The target is AIR synthase, with the sequence: MGFVGKMGKLATKELKKLLSCIKKDSRVIVPPLPGFDSGVHVLDKKCLVVSTDPCIGVPEKWFGWLLIHYAASDVALFGARPEFCTINLLGNSSTKPETFYNIMSQVCKAAEELKIAVVTGHTGTYQGLSTLLGVCTAYGTTEKEKLITPGGAKPKDHILCVKPVGLETAVNFALTHTTLAERLFGEVRTRELSELVTMQSCVKEALLLAEIGGVHAMHDATEGGLTAALNEMAEASKVGFEINFEKIQIKNEAKVLCKWFKLLDEQVLSMSSTGTVLAAVSPEAKDKVQKELHKKGIEASFLGIFTKKPRRILVKDGKETPFPEKPDDPYERILSGKL

The starting design is a 94-residue minibinder: MMTFDEFFELLNTGDYNGYIAKINGVEYFAARNKKTKSFLLARADGKNLKVIKDSDGEPMSKEELAEYISTNPEIEDGKALAKMLLEKMREDEE

In silico complex, binder last:
């Protein structure tokens, strides 16, 4: 079984309305906010960074691994090492005990590799569910001075994009529609893509960026791609930006999909790219960050700069246009199995 | 037997809606004529497609498709495949 498309996130306006009923508490340093995938509260003299995230519509072989890494990545993106997690597995009437055992084996292996302790959880089957659903809550601590959020970008910061856009979409297509992928990409490239599911984690990249220093903001490009992530960073940081379309690294196989599905540039920018990290890098740290990423063999490019003026600009072929305000993510169309 | 190029040539006419479904590791390819409602179903077989059903220009209703696919002994878990394909066809017609 391959990947199943997602219906999408609540619009920012609707999410703000949903969150408006939550009372402020002085112990909460980073409350629930649109575009913030982790929250932060005081824990003694440190900060506790926590995220909770679902896992649904993924192949069973990767379910437990992705369940851990989705939540752990959110913690790492705030500059904290993920240390602990909880696991909730909710099966439907068709879910067999063997499925739970297989997923927990995957969870335990991923947790060991990340040095995360599984603290508690729940398993159960529920007749009202159409499919297996997992929820992981991950957390760790750090010093307040070391926190990184989507809202830390400053004017003149360089916009770094770590790993290609469309990598997730290409990988998930190869695992879901393998025969068509072999026709479009070739058998060798399709097999190589199928082995890159682990690139959908950004724990390693986020922690490296936090360690190097001079990174003022981080945010990953999940649903809605660069479009959603850059707009969320700019909104949270109260800055504008200018990016160059030609500097965006797009996975080659994702380019093939873009041509096959006749995608517009707006859709290319919006392509779901879980594992791809955007960072605001100070001018002083730019060269060091670039060298350290290169040393580790991590693909990355600088797309442009954050600006004091709140305008959000896309430059393509030397022409400035407004950056798209809303994502038009083609992921579900690409994965649907409709040709 | 049918090649992938032949299948995609049908889709490139603009006259067909195409579909892919995967059941128990087996990939199925389908095409349905937008006007005549004729139907083609094949499964992946190495580098080619093994044709399971070709209605030869004759219309097949969704009910006939469901019954044919569900009861075909060459299709493992035909009920699941029928459900998947019919859901995709419903989305196209809406």
């Amino acid at each position: 079984m391959g990947f199943v498309g997602k219906m999408g996130k609540l619009a920012t306006k609707e999410l703000k309305k949903l969150l408006s009923c939550i009372k402020k508490d002085s112990r909460v340093i980073v409350p629930p906010l649109p575009g913030f995938d982790s929250g932060v509260h005081v824990l003694d003299k440190k900060c506790l960074v926590v995220s909770t995230d679902p896992c649904i519509g993924v192949p069973e072989k990767w379910f437990g691994w992705l369940l851990i890494h989705y939540a752990a990545s959110d913690v790492a993106l705030f500059g904290a090492r993920p240390e602990f997690c909880t696991i909730n597995l909710l099966g439907n009437s068709s879910t067999k005990p063997e499925t739970f055992y297989n997923i927990m084996s995957q969870v335990c292996k991923a947790a060991e590799e990340l040095k995360i302790a599984v603290v508690t959880g729940h398993t159960g089957t529920y007749q009202g569910l159409s499919t297996l659903l997992g929820v992981c809550t991950a957390y760790g601590t750090t010093e307040k001075e070391k926190l990184i959020t989507p809202g830390g970008a400053k004017p003149k910061d360089h916009i770094l994009c770590v790993k290609p856009v469309g990598l997730e979409t290409a990988v998930n297509f190869a695992l879901t529609h393998t025969t068509l992928a072999e026709r479009l990409f070739g058998e060798v490239r399709t097999r190589e893509l199928s082995e890159l599911v682990t690139m959908q984690s950004c724990v390693k990249e986020a922690l490296l960026l936090a360690e190097i220093g001079g990174v003022h903001a981080m945010h990953d490009a999940t649903e809605g791609g660069l479009t959603a992530a850059l707009n969320e960073m700019a909104e949270a940081s109260k800055v504008g930006f200018e990016i160059n379309f030609e500097k965006i690294q797009i996975k080659n196989e994702a380019k093939v999909l873009c041509k096959w599905f006749k995608l517009l540039d707006e859709q290319v920018l919006s392509m779901s790219s879980t594992g791809t990290v955007l960072a605001a890098v100070s001018p002083e740290a730019k060269d060091k960050v670039q060298k350290e990423l290169h040393k580790k063999g991590i693909e990355a490019s600088f797309l442009g700069i954050f600006t004091k003026k709140p305008r959000r600009i896309l430059v393509k072929d030397g022409k400035e246009t407004p950056f798209p305000e809303k994502p038009d993510d083609p992921y579900e169309r690409i994965l649907s199995g409709k040709l | 037997m049918m090649t992938f190029d032949e299948f995609f040539e049908l889709l490139n006419t603009g006259d067909y809606n195409g579909y892919i479904a995967k059941i128990n590791g087996v990939e199925y390819f389908a095409a349905r004529n937008k006007k005549t409602k004729s139907f083609l179903l094949a499964r992946a077989d190495g580098k080619n497609l093994k044709v399971i059903k070709d209605s030869d220009g004759e219309p097949m209703s969704k009910e006939e498709l469901a019954e044919y696919i569900s009861t075909n002994p060459e299709i493992e878990d035909g009920k699941a495949l029928a459900k998947m394909l019919l859901e995709k066809m419903r989305e196209d017609e809406e």

The site combines a largely helical patch, including target His177, Thr179, Leu180, Arg183 and Trp260, with the tail of the target chain, Gly337 to Leu339. All structures and outcomes here are computed predictions, plausible but unverified by experiment. Every substitution is in the binder, and each mutant is compared with the baseline, the best design so far.

## Mutant 1

Is combining p.Asp5Glu, p.Phe7Trp and p.Phe8Tyr predicted to give a gain of affinity?

Result: No, it reduces predicted affinity. In the baseline's first helix, Asp5 forms a salt bridge with target Arg183, Phe7 grazes Leu339, and Phe8 rests against Leu180 and Trp260. With all three enlarged, the binder cannot be placed reliably, and no single substitution can be blamed.

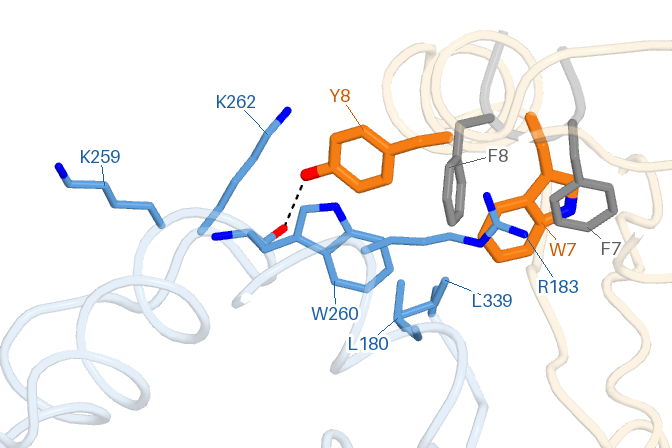
Substitutions p.Phe8Tyr and p.Phe7Trp, with old side chains gray, new ones orange, and target residues including Leu180, Trp260 and Leu339 blue. Throughout, dashed lines are the polar contacts of just the one model drawn; the text follows the consensus of the predictions, so the two can differ.

## Mutant 2

Does p.Lys88Met favour or disfavour modelled binding?

Result: It favours modelled binding and joins the baseline. In the third helix, Lys88 hydrogen-bonds to the backbone of target Ser336 and lies against Lys338. Methionine gives up that bond but contacts both Gly337 and Lys338. A neutral side chain probably sits more comfortably beside the target's positive lysine.

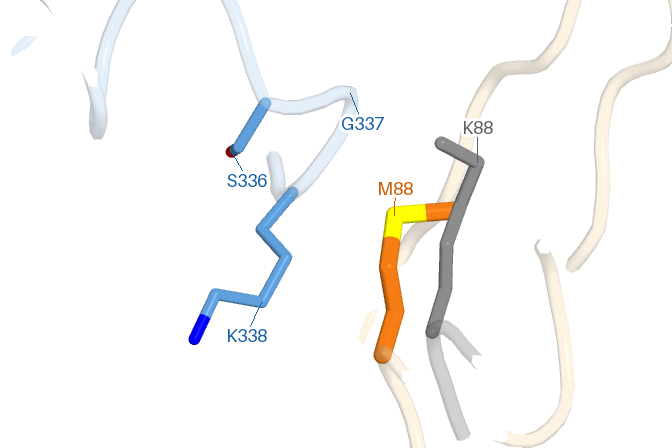
Substitution p.Lys88Met with target Ser336, Gly337 and Lys338.

## Mutant 3

Would p.Asp5Val, p.Glu27Asp and p.Glu91Asp together be expected to mature affinity?

Result: No, they erode predicted affinity. Val5 loses the salt bridge to target Arg183. The shorter Asp27, in the second strand, still hydrogen-bonds to target Thr179 but no longer to its backbone, while Asp91 keeps the salt bridge to Lys338. Either lost interaction could contribute.

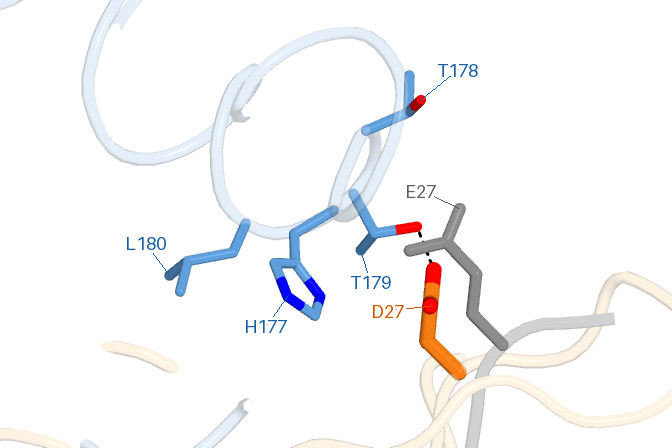
Substitution p.Glu27Asp with target His177 to Leu180.

## Mutant 4

Does p.Tyr19Phe weaken or strengthen the binder's predicted grip?

Result: It weakens the predicted grip. Tyr19, in the first strand, leans on target Lys338, whereas phenylalanine only brushes Gly337 and Leu339. The hydroxyl may help hold the ring against the lysine.

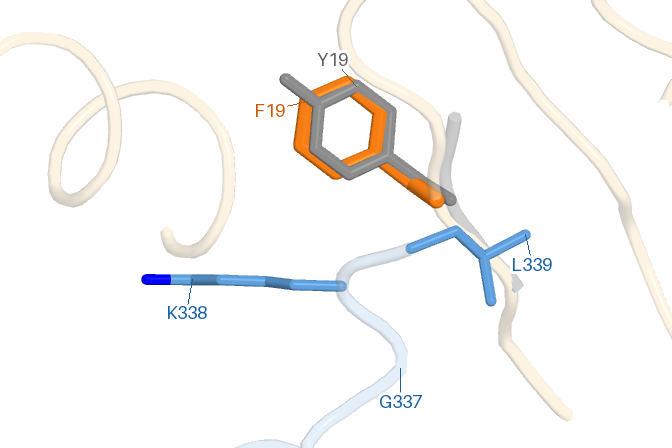
Substitution p.Tyr19Phe with target Gly337, Lys338 and Leu339.

## Mutant 5

Is p.Glu27Tyr a predicted gain-of-affinity substitution?

Result: No, it greatly reduces predicted affinity. Glu27 nestles against target Thr179 and hydrogen-bonds to both its side chain and its backbone. The mutant has no dependable binding arrangement, suggesting that a bulky ring cannot replace the carboxylate.

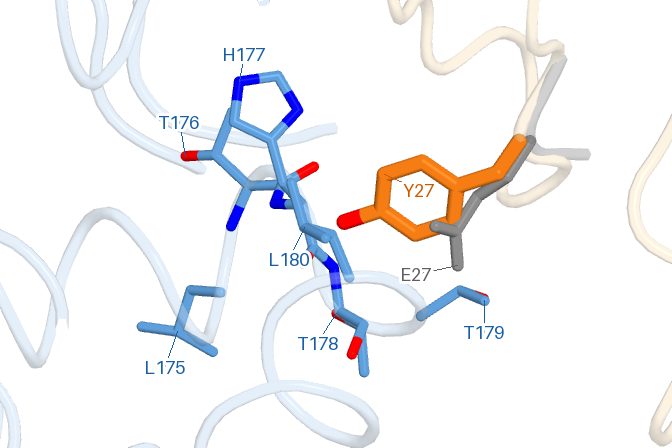
Substitution p.Glu27Tyr, overlaid on the baseline pose, with target Leu175 to Leu180.

## Mutant 6

Is p.Gly57Asp expected to favour binding or disfavour it?

Result: Neither, it seems from the prediction, so the baseline keeps glycine. This binder loop position makes no lasting target contact with either residue.

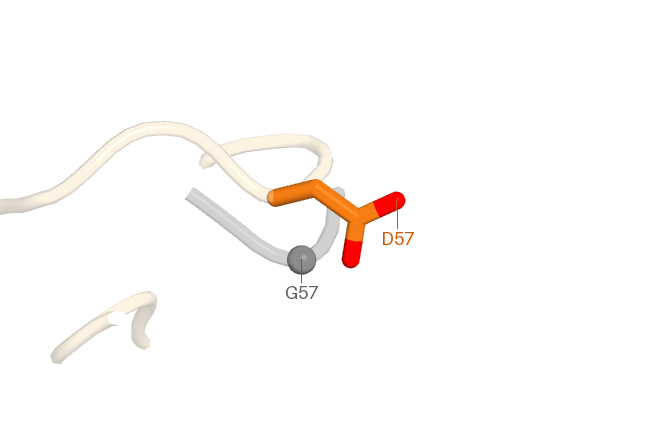
Substitution p.Gly57Asp, with no target residue near enough to draw.

## Mutant 7

Would p.Phe4Leu be considered affinity-maturing in the model?

Result: Yes, it matures predicted affinity and is carried forward. Phe4, in the first helix, touches target Thr179 and Arg183. Leucine keeps only Thr179, but binder Phe8 gains contact with Arg183 and Leu339. The smaller side chain may let the helix settle better.

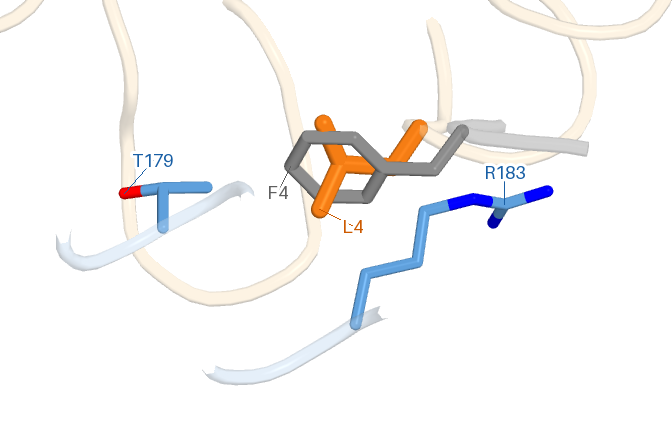
Substitution p.Phe4Leu with target Thr179 and Arg183.

## Mutant 8

Do p.Lys53Leu, p.Lys62Glu and p.Met88Lys together weaken or strengthen the modelled grip?

Result: They weaken the modelled grip. Binder positions 53 and 62 have no stable target contact before or after. Lys88 regains its bond to the target's Ser336 backbone and still touches Gly337 and Lys338, while binder Ile20 loses Leu180. Given mutant 2, the restored positive charge is the likeliest cause.

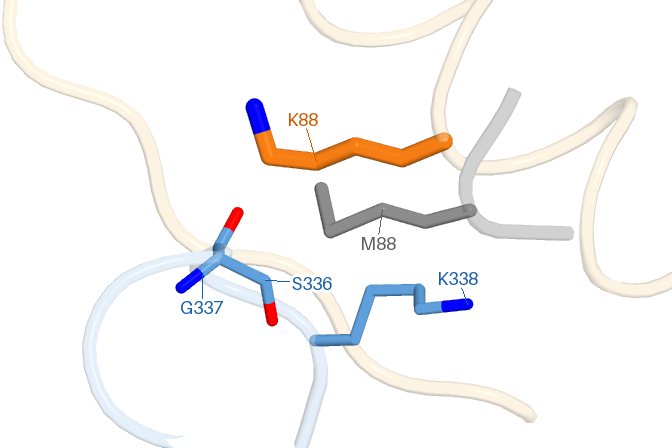
Substitution p.Met88Lys with target Ser336, Gly337 and Lys338.

## Mutant 9

Is combining p.Phe8Tyr, p.Ile20Phe and p.Lys37Gly predicted to give a gain of affinity?

Result: Yes, predicted affinity improves greatly, and all three enter the baseline. In the first strand, Phe20 trades target Leu180 for Thr176 while keeping His177, Leu339 and the backbone bond to Gly337. Tyr8 retains Leu180, Trp260 and Leu339 but loses Arg183, and position 37 has no steady contact either way.

Elsewhere, binder Leu4 gains Leu180 and Phe7 gains Leu339, while Tyr19 leaves Lys338. The hydrophobic face may fit better overall, but the credit cannot be divided.

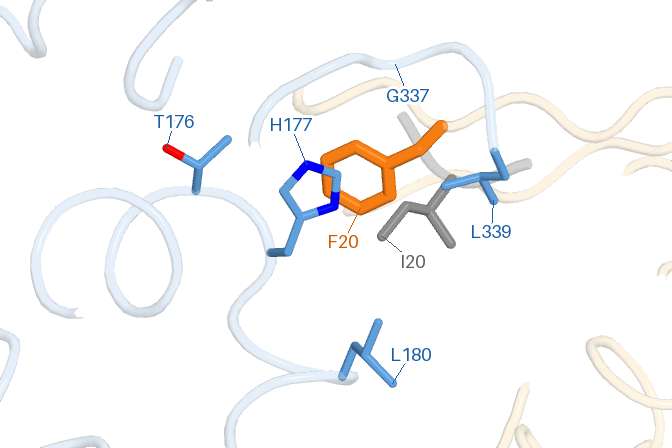
Substitution p.Ile20Phe with target Thr176, His177, Leu180, Gly337 and Leu339.

## Mutant 10

Does p.Gly18Ile favour or disfavour computed binding?

Result: It strongly disfavours computed binding. Gly18, in the first strand, forms a backbone-to-backbone hydrogen bond with target Leu339. With isoleucine, no convincing complex emerges, perhaps because a branched side chain obstructs this close approach.

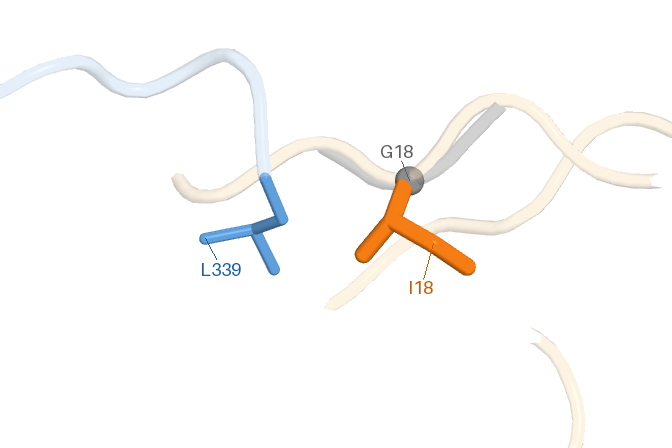
Substitution p.Gly18Ile, overlaid on the baseline pose, with target Leu339.

## Mutant 11

Would p.Asn24His be expected to mature affinity?

Result: No, predicted affinity stays about flat, and the baseline stands. Binder Asn24, in a loop, only skims target Met1, and histidine finds no steady partner. Binder Tyr19 regains Lys338 without evident benefit.

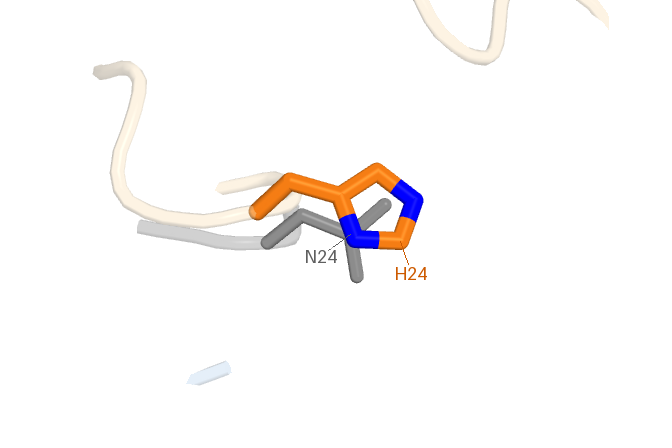
Substitution p.Asn24His, with no target residue near enough to draw.

## Mutant 12

Does p.Phe20Leu weaken or strengthen the predicted grip?

Result: It weakens the predicted grip sharply. Leucine keeps the backbone bond to target Gly337 but exchanges Thr176 for Leu180. Binder Leu4, Phe7 and Ala44 lose Leu180, Leu339 and Thr179 respectively, although Tyr8 gains Arg183. The aromatic ring seems to help seat the surrounding interface.

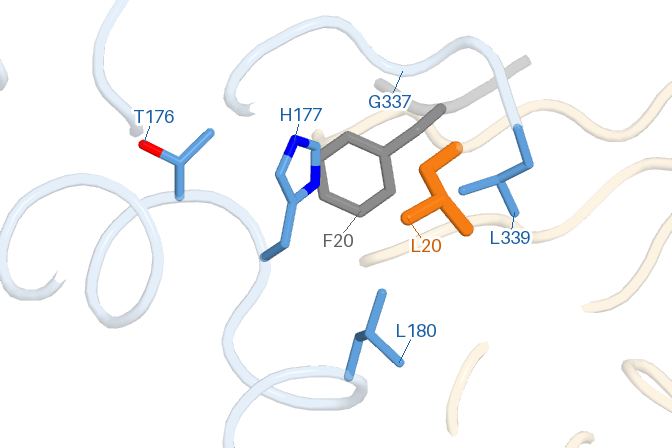
Substitution p.Phe20Leu with target Thr176, His177, Leu180, Gly337 and Leu339.

## Mutant 13

Is p.Ala44Glu a gain-of-affinity substitution in the model?

Result: No, predicted affinity falls steeply. Ala44, in the third strand, sits against target Thr179, and the mutant's placement is uncertain. Glutamate probably crowds this spot and may repel binder Glu27, which holds the same threonine.

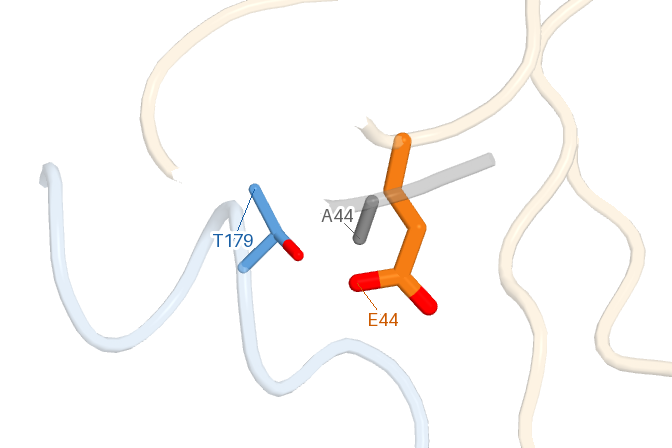
Substitution p.Ala44Glu with target Thr179.

## Mutant 14

Do p.Leu4Ala, p.Gly18Glu and p.Met88Leu together favour or disfavour modelled binding?

Result: They heavily disfavour modelled binding. In the baseline, Leu4 contacts target Thr179, Leu180 and Arg183, while Gly18 and Met88 hold the tail. The mutant yields no trustworthy pose. Mutant 10 makes the loss of glycine a suspect, but the other substitutions may also matter.

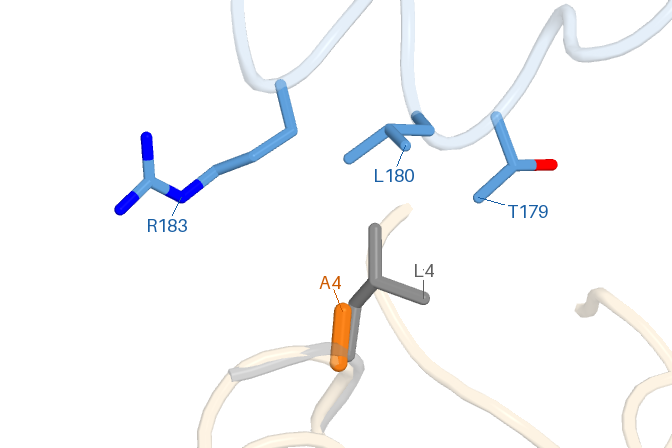
Substitution p.Leu4Ala, overlaid on the baseline pose, with target Thr179, Leu180 and Arg183.

## Mutant 15

Would p.Phe7Met count as a predicted affinity-maturing change?

Result: No, it severely erodes predicted affinity. Phe7 lies against target Leu339, and with methionine the binder has no well-defined position. A flexible chain may be a poor replacement for the ring's broad, rigid surface.

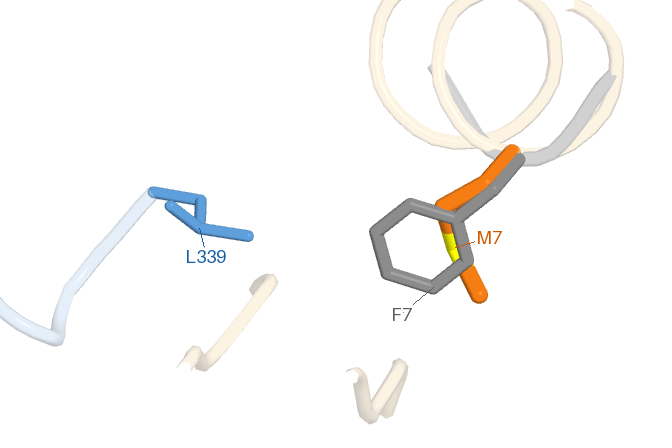
Substitution p.Phe7Met, overlaid on the baseline pose, with target Leu339.

## Mutant 16

Do p.Leu4Phe, p.Phe20Ile and p.Gly46Asp together weaken or strengthen the computed grip?

Result: They greatly weaken the computed grip. Position 4 loses target Thr179 and Leu180, position 20 loses packing against Thr176, His177 and Gly337, and loop position 46 loses a faint touch on Thr179. Binder Lys22 also drops its hydrogen bonds to Thr178 and the Leu175 backbone. This mutant alone cannot show which loss matters most.

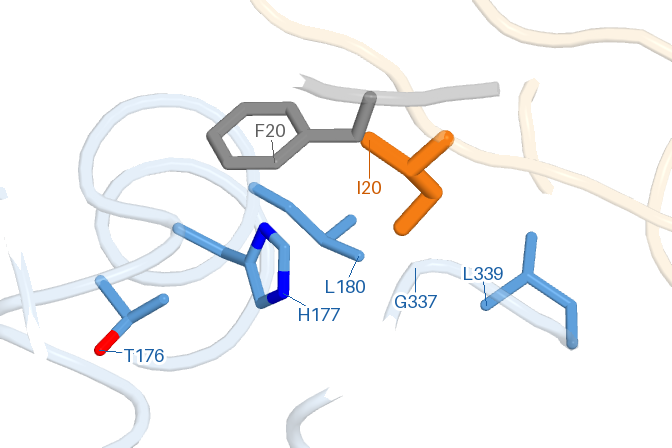
Substitution p.Phe20Ile with target Thr176, His177, Leu180, Gly337 and Leu339.

## Mutant 17

Is p.Leu4Phe alone a predicted gain-of-affinity substitution?

Result: No, it greatly reduces predicted affinity. Phenylalanine keeps target Leu180 and Arg183 but leaves Thr179 for Trp260, and the binder shifts. Despite new contacts from binder Gly46 and Glu91, Asp5 loses its salt bridge to Arg183, Tyr8 loses Leu180, and Phe20 loses Thr176. As mutant 7 suggests, the ring appears too bulky here.

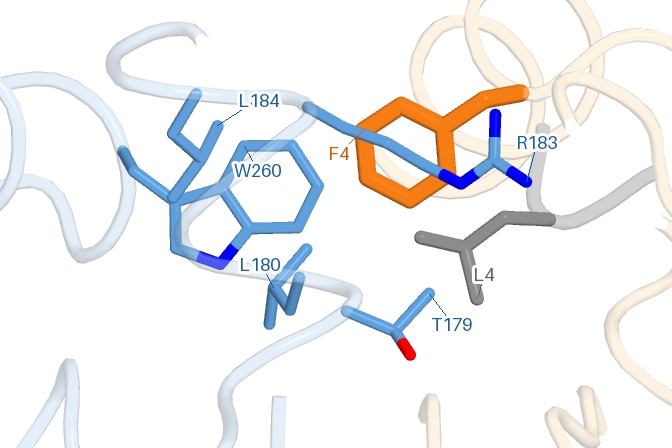
Substitution p.Leu4Phe with target Thr179, Leu180, Arg183, Leu184 and Trp260.

## What the target wants

The best design overall is mutant 9, predicted to bind far better than the start. It carries p.Phe4Leu, p.Phe8Tyr, p.Ile20Phe, p.Lys37Gly and p.Lys88Met: MMTLDEFYELLNTGDYNGYFAKINGVEYFAARNKKTGSFLLARADGKNLKVIKDSDGEPMSKEELAEYISTNPEIEDGKALAKMLLEMMREDEE

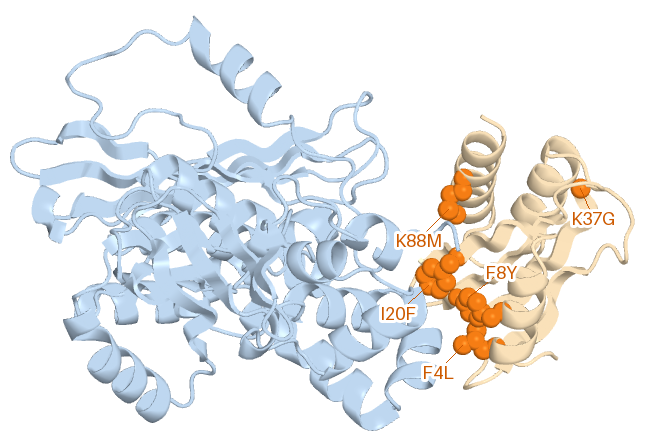
The final complex, with the target pale blue, the binder pale orange, and side chains that differ from the start as orange spheres.

At the target's helical patch, the predictions favour a closely fitted hydrophobic face on the binder: leucine at position 4, phenylalanine at 20 and an aromatic ring at 8, although tyrosine's own contribution is untested. Around target Thr178 and Thr179, they favour hydrogen bonds from binder Glu27 and Lys22, with a small Ala44 alongside. Binder Asp5 supplies the opposite charge to target Arg183.

At the target's tail, they favour backbone pairing through binder Gly18 and Phe20, with Phe7 and Leu11 against Leu339. Target Lys338 is best matched by neutral Met88 and acidic Glu91 and Asp92, with tyrosine retained at 19.

The predictions argue against phenylalanine at binder position 4, methionine at 7, leucine at 20, tyrosine at 27, lysine at 88, and large side chains at 18 or 44.